Changing a minibinder's side chains against a short-chain dehydrogenase

A tryptophan, set beside a tyrosine in a loop, was the most distinctive residue of the site on this target, a short-chain dehydrogenase from Bacillota. The structures and binding effects described here may be plausible, but all were computed and none was measured.

Target sequence: MPVHEFGIIDDFNIRKDYGYYAPKEYKCISVDDDLIQNLSESLKIMKSYFHSYDRSEFGLTYWGVTIIPPESLSLFYDVVVSSPHFKKSDELTDLAAKITQAKEEKKYMIHFGI

Starting binder, 68 residues: MAKKLSKEERKARSRRIKALGSEVYSKYGEEGEKFGNGLVEIYLSLSKEDKQAFEEEMIKLLEEALAQ

Computed backbone of the complex, before any changes:
Amino acid sequence: MPVHEFGIIDDFNIRKDYGYYAPKEYKCISVDDDLIQNLSESLKIMKSYFHSYDRSEFGLTYWGVTIIPPESLSLFYDVVVSSPHFKKSDELTDLAAKITQAKEEKKYMIHFGI
Amino acid sequence: MAKKLSKEERKARSRRIKALGSEVYSKYGEEGEKFGNGLVEIYLSLSKEDKQAFEEEMIKLLEEALAQ
């Protein structure tokens, strides 16, 4: 099962191309794709950026990098904790905690697709 | 193809596919992104069993693209 990886960008740079695979740089956690597929419809309305800040998009890209701005993190959190799998999934619980951390610190999150 | 992989082996394969995809994006830019999106569309359309087999094909296709 492929995995999605989610991390936090400590010093977001609006000029940087984040479209390169570097999960250790952002202390990413892994979430199995089947858990993310269950969320994908709900996430289609979440404002994001694909690869870099100048590519405004919505949802998660399944190939490449999604950047999730702080203003989208409340919606992201709500979708994650509303999953029917949330209570029994350590991966979704860890993701919710990471989203909470990013919200509290007012930071961008980064997502590496499959 | 009936090769079974451990959970750790499947995660390593997943990360290898991401790393190869990153190299394709670096080398080909927008055309590499279109190629990768096409692979993912196929992947998502497949049954669970066929998805596992296609992951090996994705690696082969990405490696071939980088060898050009």

At the start, the binder's first helix lay against the target's N-terminal residues and the loop carrying Tyr20 and Tyr21. Its second helix met target Arg55, Tyr62 and Trp63, and both helices reached the target's C-terminal Ile114. Every change was made in the binder, and each mutant was built from and compared with the incumbent, the best design so far.

1. Lys18Thr was predicted to weaken binding. From the first helix, the lysine had formed a salt bridge with target Glu5, hydrogen-bonded to the backbone of Val3 and rested against Tyr21 and Ile114. Threonine kept Tyr21 and found the backbone of target Gly113, but was probably too short for the other partners, and it had no charge to offer Glu5. Binder Tyr25 also lost its hydrogen bonds to target Asp17 and His51. The starting design remained the incumbent.

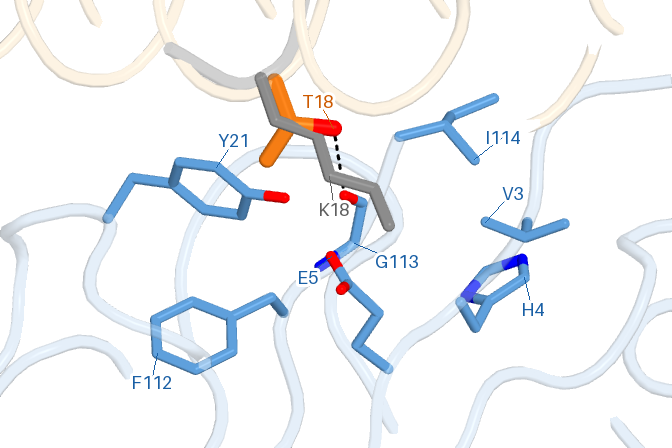
Lys18Thr, with the old side chain in gray, the new one in orange, and target residues including Val3, Glu5, Tyr21 and Gly113 in blue. Here and below, any dashes link polar atoms that lie close in one sampled model; the text goes by what most predictions agree on, which may be fewer bonds.

2. Arg15Phe + Gly21Trp left computed binding about the same. In the first helix, position 15 gave up its salt bridge to target Glu5 and its contact with Tyr21, lying instead against Val3 and Glu5. Binder Ala19 also lost target Tyr21. Where glycine had only grazed target Trp63, the new tryptophan met Trp63, Gly64, Val65 and Phe112 and hydrogen-bonded to the backbone of Ile114. Gains and losses may have cancelled, and neither change was kept.

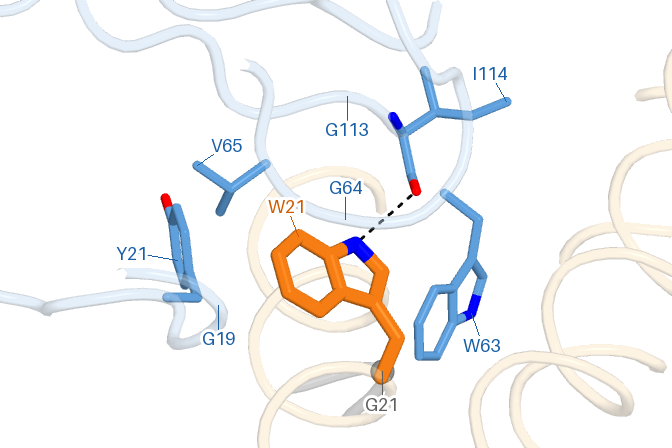
Gly21Trp, shown with target Trp63, Gly64, Val65 and Ile114.

3. Lys11Asp + Lys18Leu was disfavored by the calculation and dropped. Binder Lys11, in the first helix, had leaned on target Val3, while Lys18 had paired with target Glu5. The mutant could not be placed reliably on the target, so no new contacts were available to explain the result.

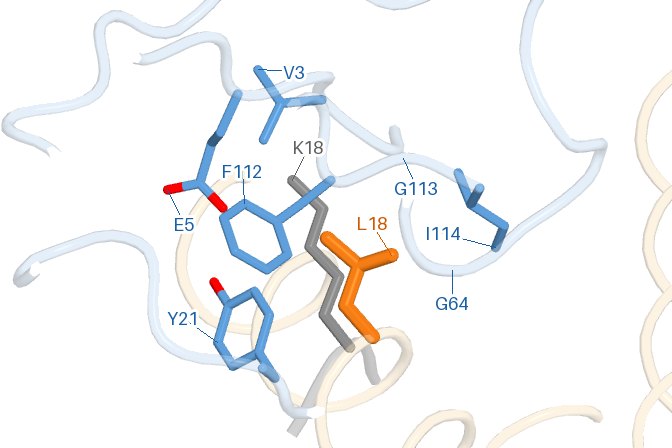
Lys18Leu, shown with target Val3, Glu5, Tyr21 and Ile114.

4. With Lys18Leu + Lys48Gln, predicted affinity fell. Leucine fitted against target Tyr21, Gly113 and Ile114 but could not replace the lysine's polar bonds to Val3 and Glu5. In the third helix, position 48 lost a faint contact with target Met1. Binder Lys7 gained a salt bridge to target Asp32, but binder Ser14 and Tyr25 lost hydrogen bonds and Tyr43 left target Ile114. As with threonine, losing Lys18 was the likely cost, and the incumbent stood.

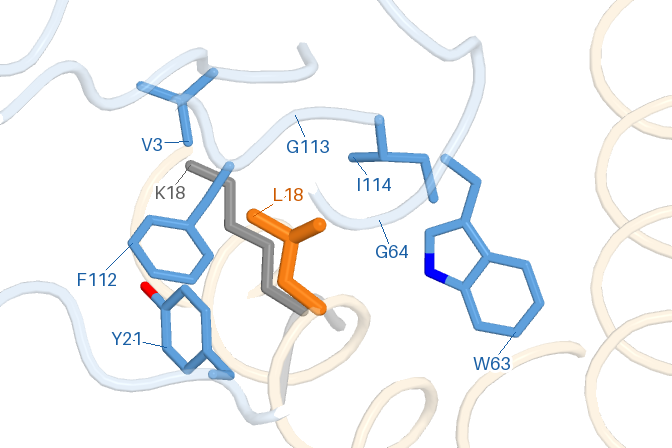
Lys18Leu among target Tyr21, Phe112, Gly113 and Ile114.

5. Lys48Arg was predicted to be tolerated, with no clear gain, and was not adopted. The lysine had only brushed target Met1, whereas arginine formed a salt bridge with target Asp34. Charge pairs at the edge of an interface compete with water, which may be why this one added so little.

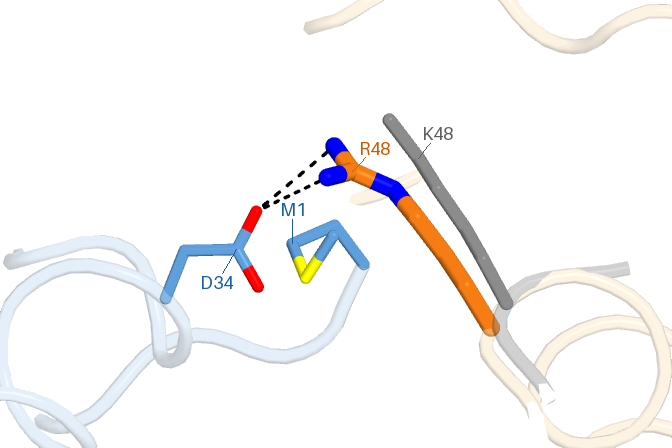
Lys48Arg beside target Met1 and Asp34.

6. Ser26Ala + Asn37Gln was predicted to strengthen binding. In the first helix, alanine lay against target Tyr20 as serine had. In the second, asparagine had scarcely reached target Thr61 and Trp63, while glutamine, one methylene longer, settled against Trp63. Binder Arg10, Ile17 and Glu33 also gained contacts with target Met1, Trp63 and His51, respectively. Alanine's preference for helices and glutamine's reach could each have helped. Both changes were carried forward in the new incumbent.

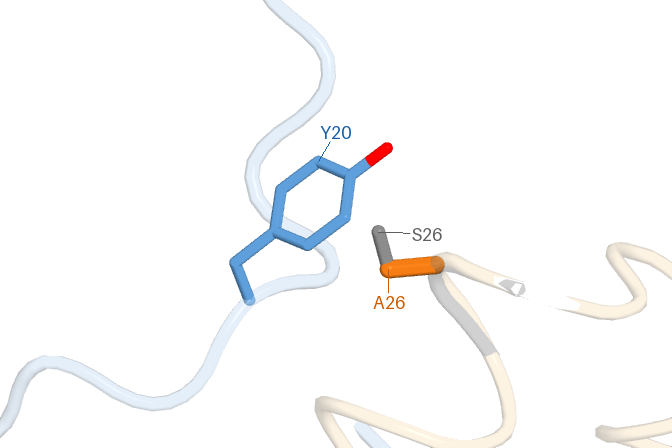
Ser26Ala next to target Tyr20.

7. Gln37Thr + Val40Phe sent computed binding down. Threonine hardly reached target Trp63, and binder Glu33 lost its contact with target His51. One turn along the second helix, phenylalanine kept valine's contacts with target Tyr62 and Trp63 and added Ile114, while binder Lys18 gained a hydrogen bond to the backbone of target Phe112. Either the shorter residue at 37 or crowding at 40 may have outweighed these additions. The pair was discarded.

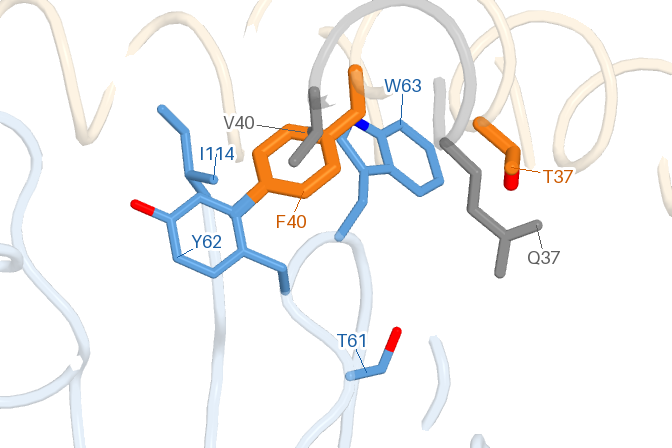
Gln37Thr + Val40Phe, shown with target Thr61, Tyr62, Trp63 and Ile114.

8. Gln37Asn + Leu44Ile was predicted to be damaging and was not kept. Restoring asparagine loosened the contact with target Trp63, which binder Ile17 also left, and binder Lys18 lost target Gly113. Isoleucine, in the second helix, still met target Tyr62 as leucine had. The pattern suggested that glutamine's length mattered, although a cost from the beta-branched isoleucine could not be excluded.

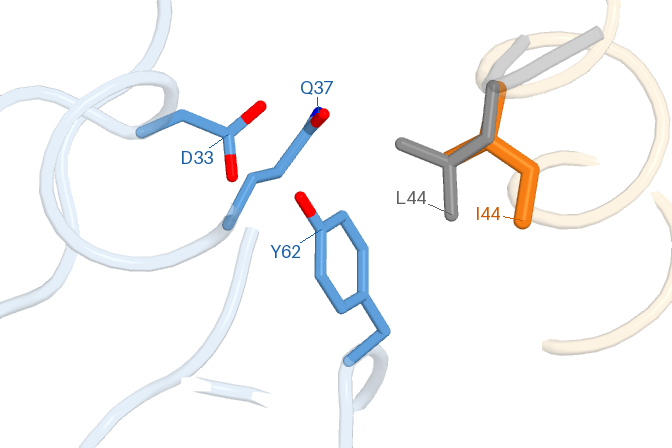
Leu44Ile near the target's Asp33, Gln37 and Tyr62.

9. With Tyr43Trp, predicted affinity rose. The tyrosine, in the second helix, had lain against target Pro2 and Ile114, and tryptophan kept both while extending to Tyr62. Its larger ring system probably covered more of the nonpolar patch where the target's two ends came together near that loop. Because the change was made alone, the gain could be assigned to it, and this mutant became the incumbent.

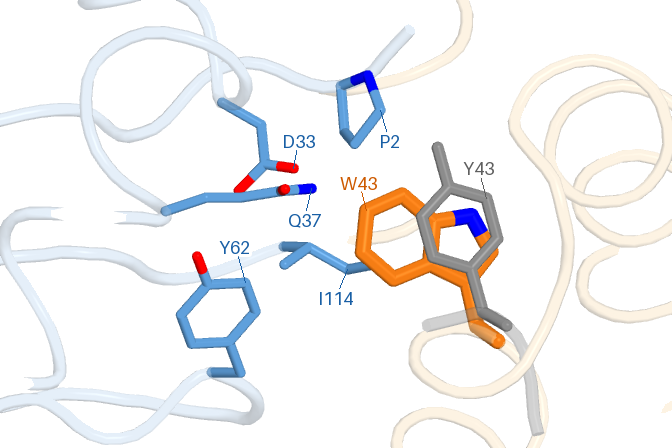
Tyr43Trp, shown with target Pro2, Tyr62 and Ile114.

10. The calculation disfavored Ile17Glu + Gly36Ala, and the incumbent stayed. Isoleucine in the first helix had rested on target Trp63, whereas glutamate found no lasting partner. Alanine in the second helix touched Trp63 more fully than glycine had, and binder Tyr25 and Glu33 also met the ring. However, binder Leu62 lost it, and Glu33 traded target His51 for Phe50. A charge near the ring or added bulk at 36 could have been responsible.

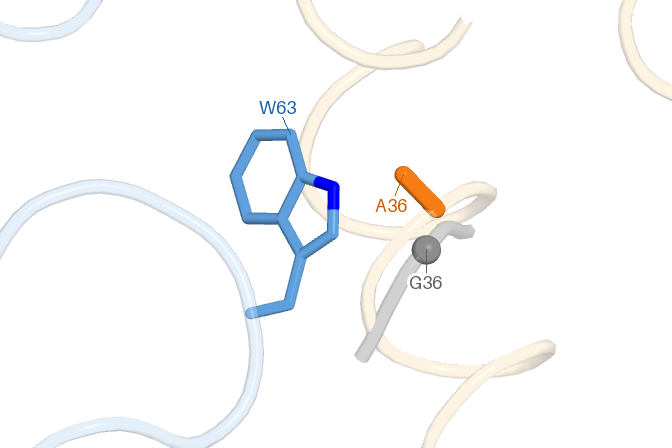
Gly36Ala beside target Trp63.

11. Gly32Phe + Glu33Asp was predicted to weaken binding greatly, and both second-helix changes were dropped. Phenylalanine lay against target Trp63, which glycine had only skimmed, while binder Ile17 lost that contact. Aspartate kept the salt bridge to target Arg55 but no longer reached His51, and binder Glu30 also paired with Arg55. The shorter acid or the filled space at 32 may have disturbed the fit, though the contacts did not fully explain so large a drop.

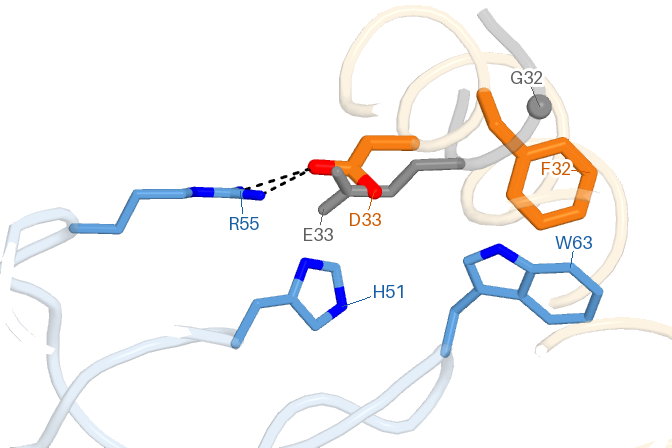
Gly32Phe + Glu33Asp, shown with target His51, Arg55 and Trp63.

12. Ser22Ile made predicted affinity fall steeply and was rejected. The serine, in the first helix, had sat against target Tyr20 and Tyr21 and hydrogen-bonded to the backbone of Tyr21. Isoleucine touched both tyrosines but had no hydroxyl for that bond. Binder Arg15 and Tyr25 lost hydrogen bonds to target Ser30 and Asp17, and binder Ile17 left target Trp63, although binder Leu44 gained the target's Gln37. The bulkier residue probably both removed a polar anchor and shifted the helix.

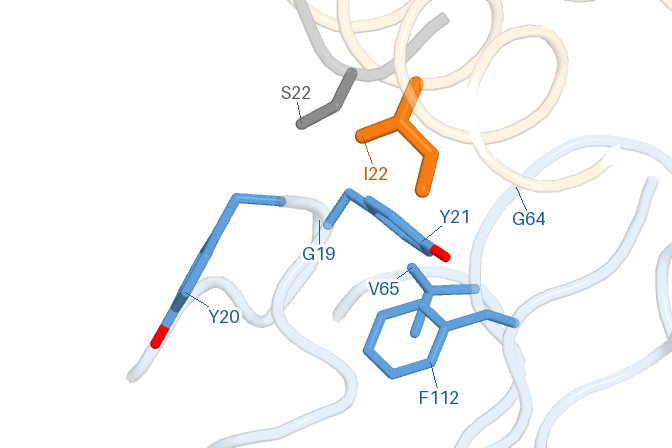
Ser22Ile among target Gly19, Tyr20, Tyr21 and Val65.

13. Computed binding went down with Gly36Leu, so glycine stayed. Leucine made fuller contact with target Trp63, binder Glu33 joined it there, and binder Gln37 gained a hydrogen bond to the same tryptophan. In exchange, binder Ile17 and Leu62 lost Trp63, and Glu33 lost target His51. The new side chain seemed to displace existing nonpolar packing around the ring.

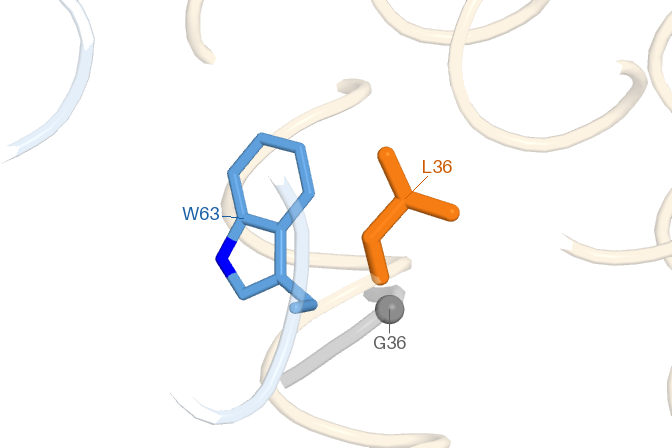
Gly36Leu next to target Trp63.

14. Gly36Val was also predicted to be damaging and was set aside. Glycine had lightly touched target Trp63, but valine made no stable contact with the target. Binder Ile17 and Leu62 again lost Trp63, and binder Glu33 moved from target His51 to Phe50. The same losses had now accompanied alanine, leucine and valine, suggesting that these side chains changed how the tryptophan sat between the helices.

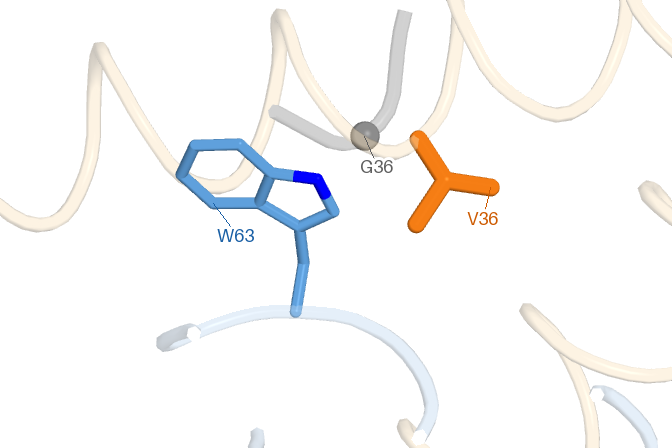
Gly36Val, shown with target Trp63.

15. Lys48Ala + Glu55Asp lowered predicted affinity and was not carried forward. In the third helix, lysine had made glancing contacts with target Met1 and Asp34, and glutamate had rested against target Pro2. Neither shorter replacement held a contact. Since position 48 had been only loosely engaged, the loss at Pro2 was the more plausible cause, though it was not tested alone.

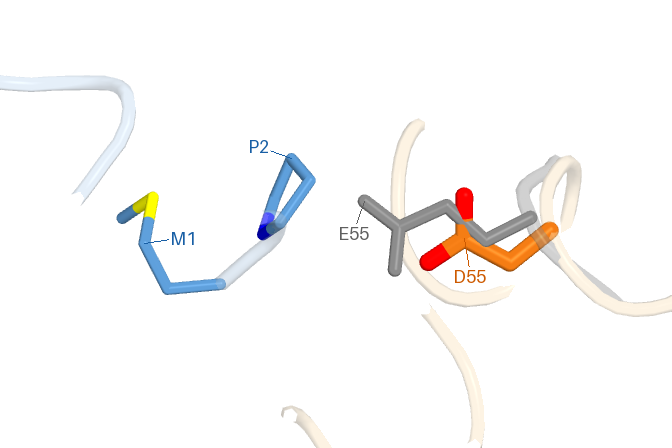
Glu55Asp near target Met1 and Pro2.

16. Gly32Leu + Glu33Asp was strongly disfavored by the calculation, leaving the incumbent in place. Leucine lost even glycine's slight touch on target Trp63. Aspartate kept the salt bridge to target Arg55 and hydrogen-bonded to Trp63, but gave up His51. Binder Tyr25 also lost its hydrogen bond to His51, and binder Ile17 left Trp63. Both mutants with aspartate at 33 had fared very poorly, but both also replaced Gly32, so the blame could not be divided.

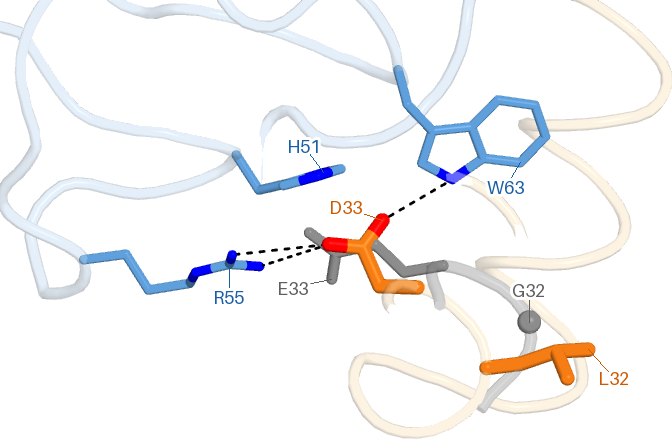
Gly32Leu + Glu33Asp, shown with target His51, Arg55 and Trp63.

17. Gly36Pro + Lys48Leu was predicted to be tolerated, with no clear advantage, and was not adopted. Leucine gave up the lysine's faint contacts with target Met1 and Asp34. Proline lay against target Trp63, as did binder Tyr25, and binder Lys18 gained contacts with target Val3 and Gly113. Binder Ile17, Ser22 and Tyr25 lost interactions with target Trp63, Tyr20 and His51, respectively. Unlike the other replacements at 36, proline left binder Leu62 on Trp63, which may explain the milder outcome.

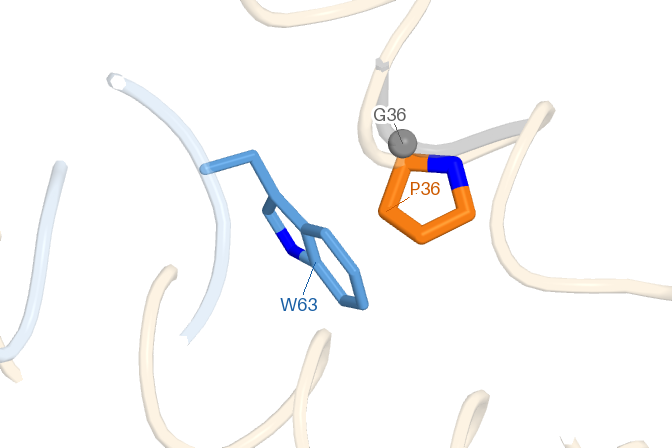
Gly36Pro beside target Trp63.

18. With Arg10Ile, computed binding held about level, and arginine was retained. Isoleucine, early in the first helix, rested against target Met1, which arginine had only grazed in the incumbent. Binder Lys18 gained packing against target Glu5, and binder Gln37 a hydrogen bond to target Thr61. A chain's first residue is often mobile, so covering it may have been worth little.

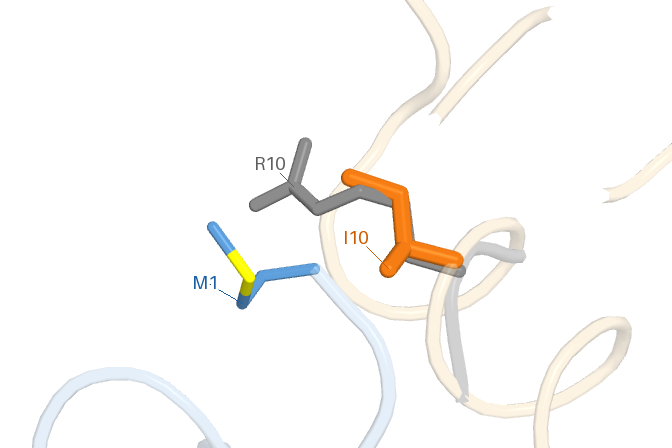
Arg10Ile next to target Met1.

19. Gln37Thr + Val40Phe, now made alongside Trp43, was predicted to be severely damaging and was discarded. Threonine again fell short of glutamine's contact with target Trp63. Valine already touched target Tyr62, Trp63 and Ile114 in this incumbent, so phenylalanine added no partner, while binder Leu44 lost Tyr62 and binder Leu62 lost Trp63. Large rings at both 40 and 43 may have crowded the patch, which would explain why the pair cost more than before.

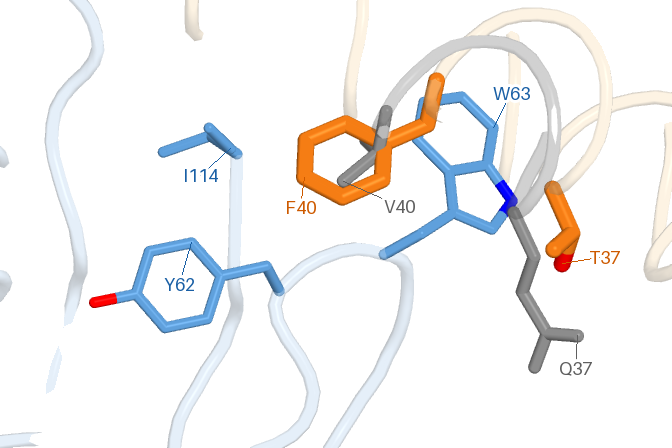
Gln37Thr + Val40Phe among target Tyr62, Trp63 and Ile114.

The best design overall was mutant 9, which carried Ser26Ala + Asn37Gln + Tyr43Trp. It was predicted to bind far more strongly than the starting design, and its interface was modelled with confidence.

Final binder: MAKKLSKEERKARSRRIKALGSEVYAKYGEEGEKFGQGLVEIWLSLSKEDKQAFEEEMIKLLEEALAQ

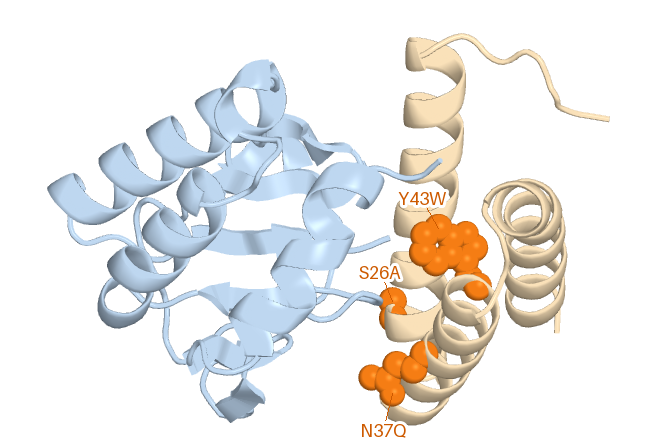
The whole final complex, with the target in pale blue, the binder in pale orange and the side chains that differ from the start as orange spheres.

Along the binder's first helix, the predictions favored well-placed polar groups. Lys18 supplied a long, positive side chain for target Glu5 and the Val3 backbone, and Ser22 a small hydroxyl for the backbone of target Tyr21. Every mutant that replaced either was disfavored. Binder Tyr25, never changed, hydrogen-bonded to target Asp17 and His51, and the neighboring Ala26 rested on target Tyr20.

Around target Tyr62 and Trp63, the predictions favored close packing without crowding. The clearest gain was a large aromatic at binder position 43, spanning target Pro2, Tyr62 and Ile114, flanked by the binder's aliphatic Val40 and Leu44. Target Trp63 was best surrounded by binder Ile17, Val40, Leu62 and Gln37, although the glutamine's benefit was never isolated. Binder Glu33 had the length to reach both target His51 and Arg55, as Glu55 did for target Pro2.

The calculations argued against leucine or valine at binder position 36, bulk at 32 combined with a shorter acid at 33, and phenylalanine at 40 combined with threonine at 37. Extra contacts at the edge, from positions 10 and 48, made little predicted difference, and new contacts with target Trp63 brought no predicted gain when they displaced existing ones.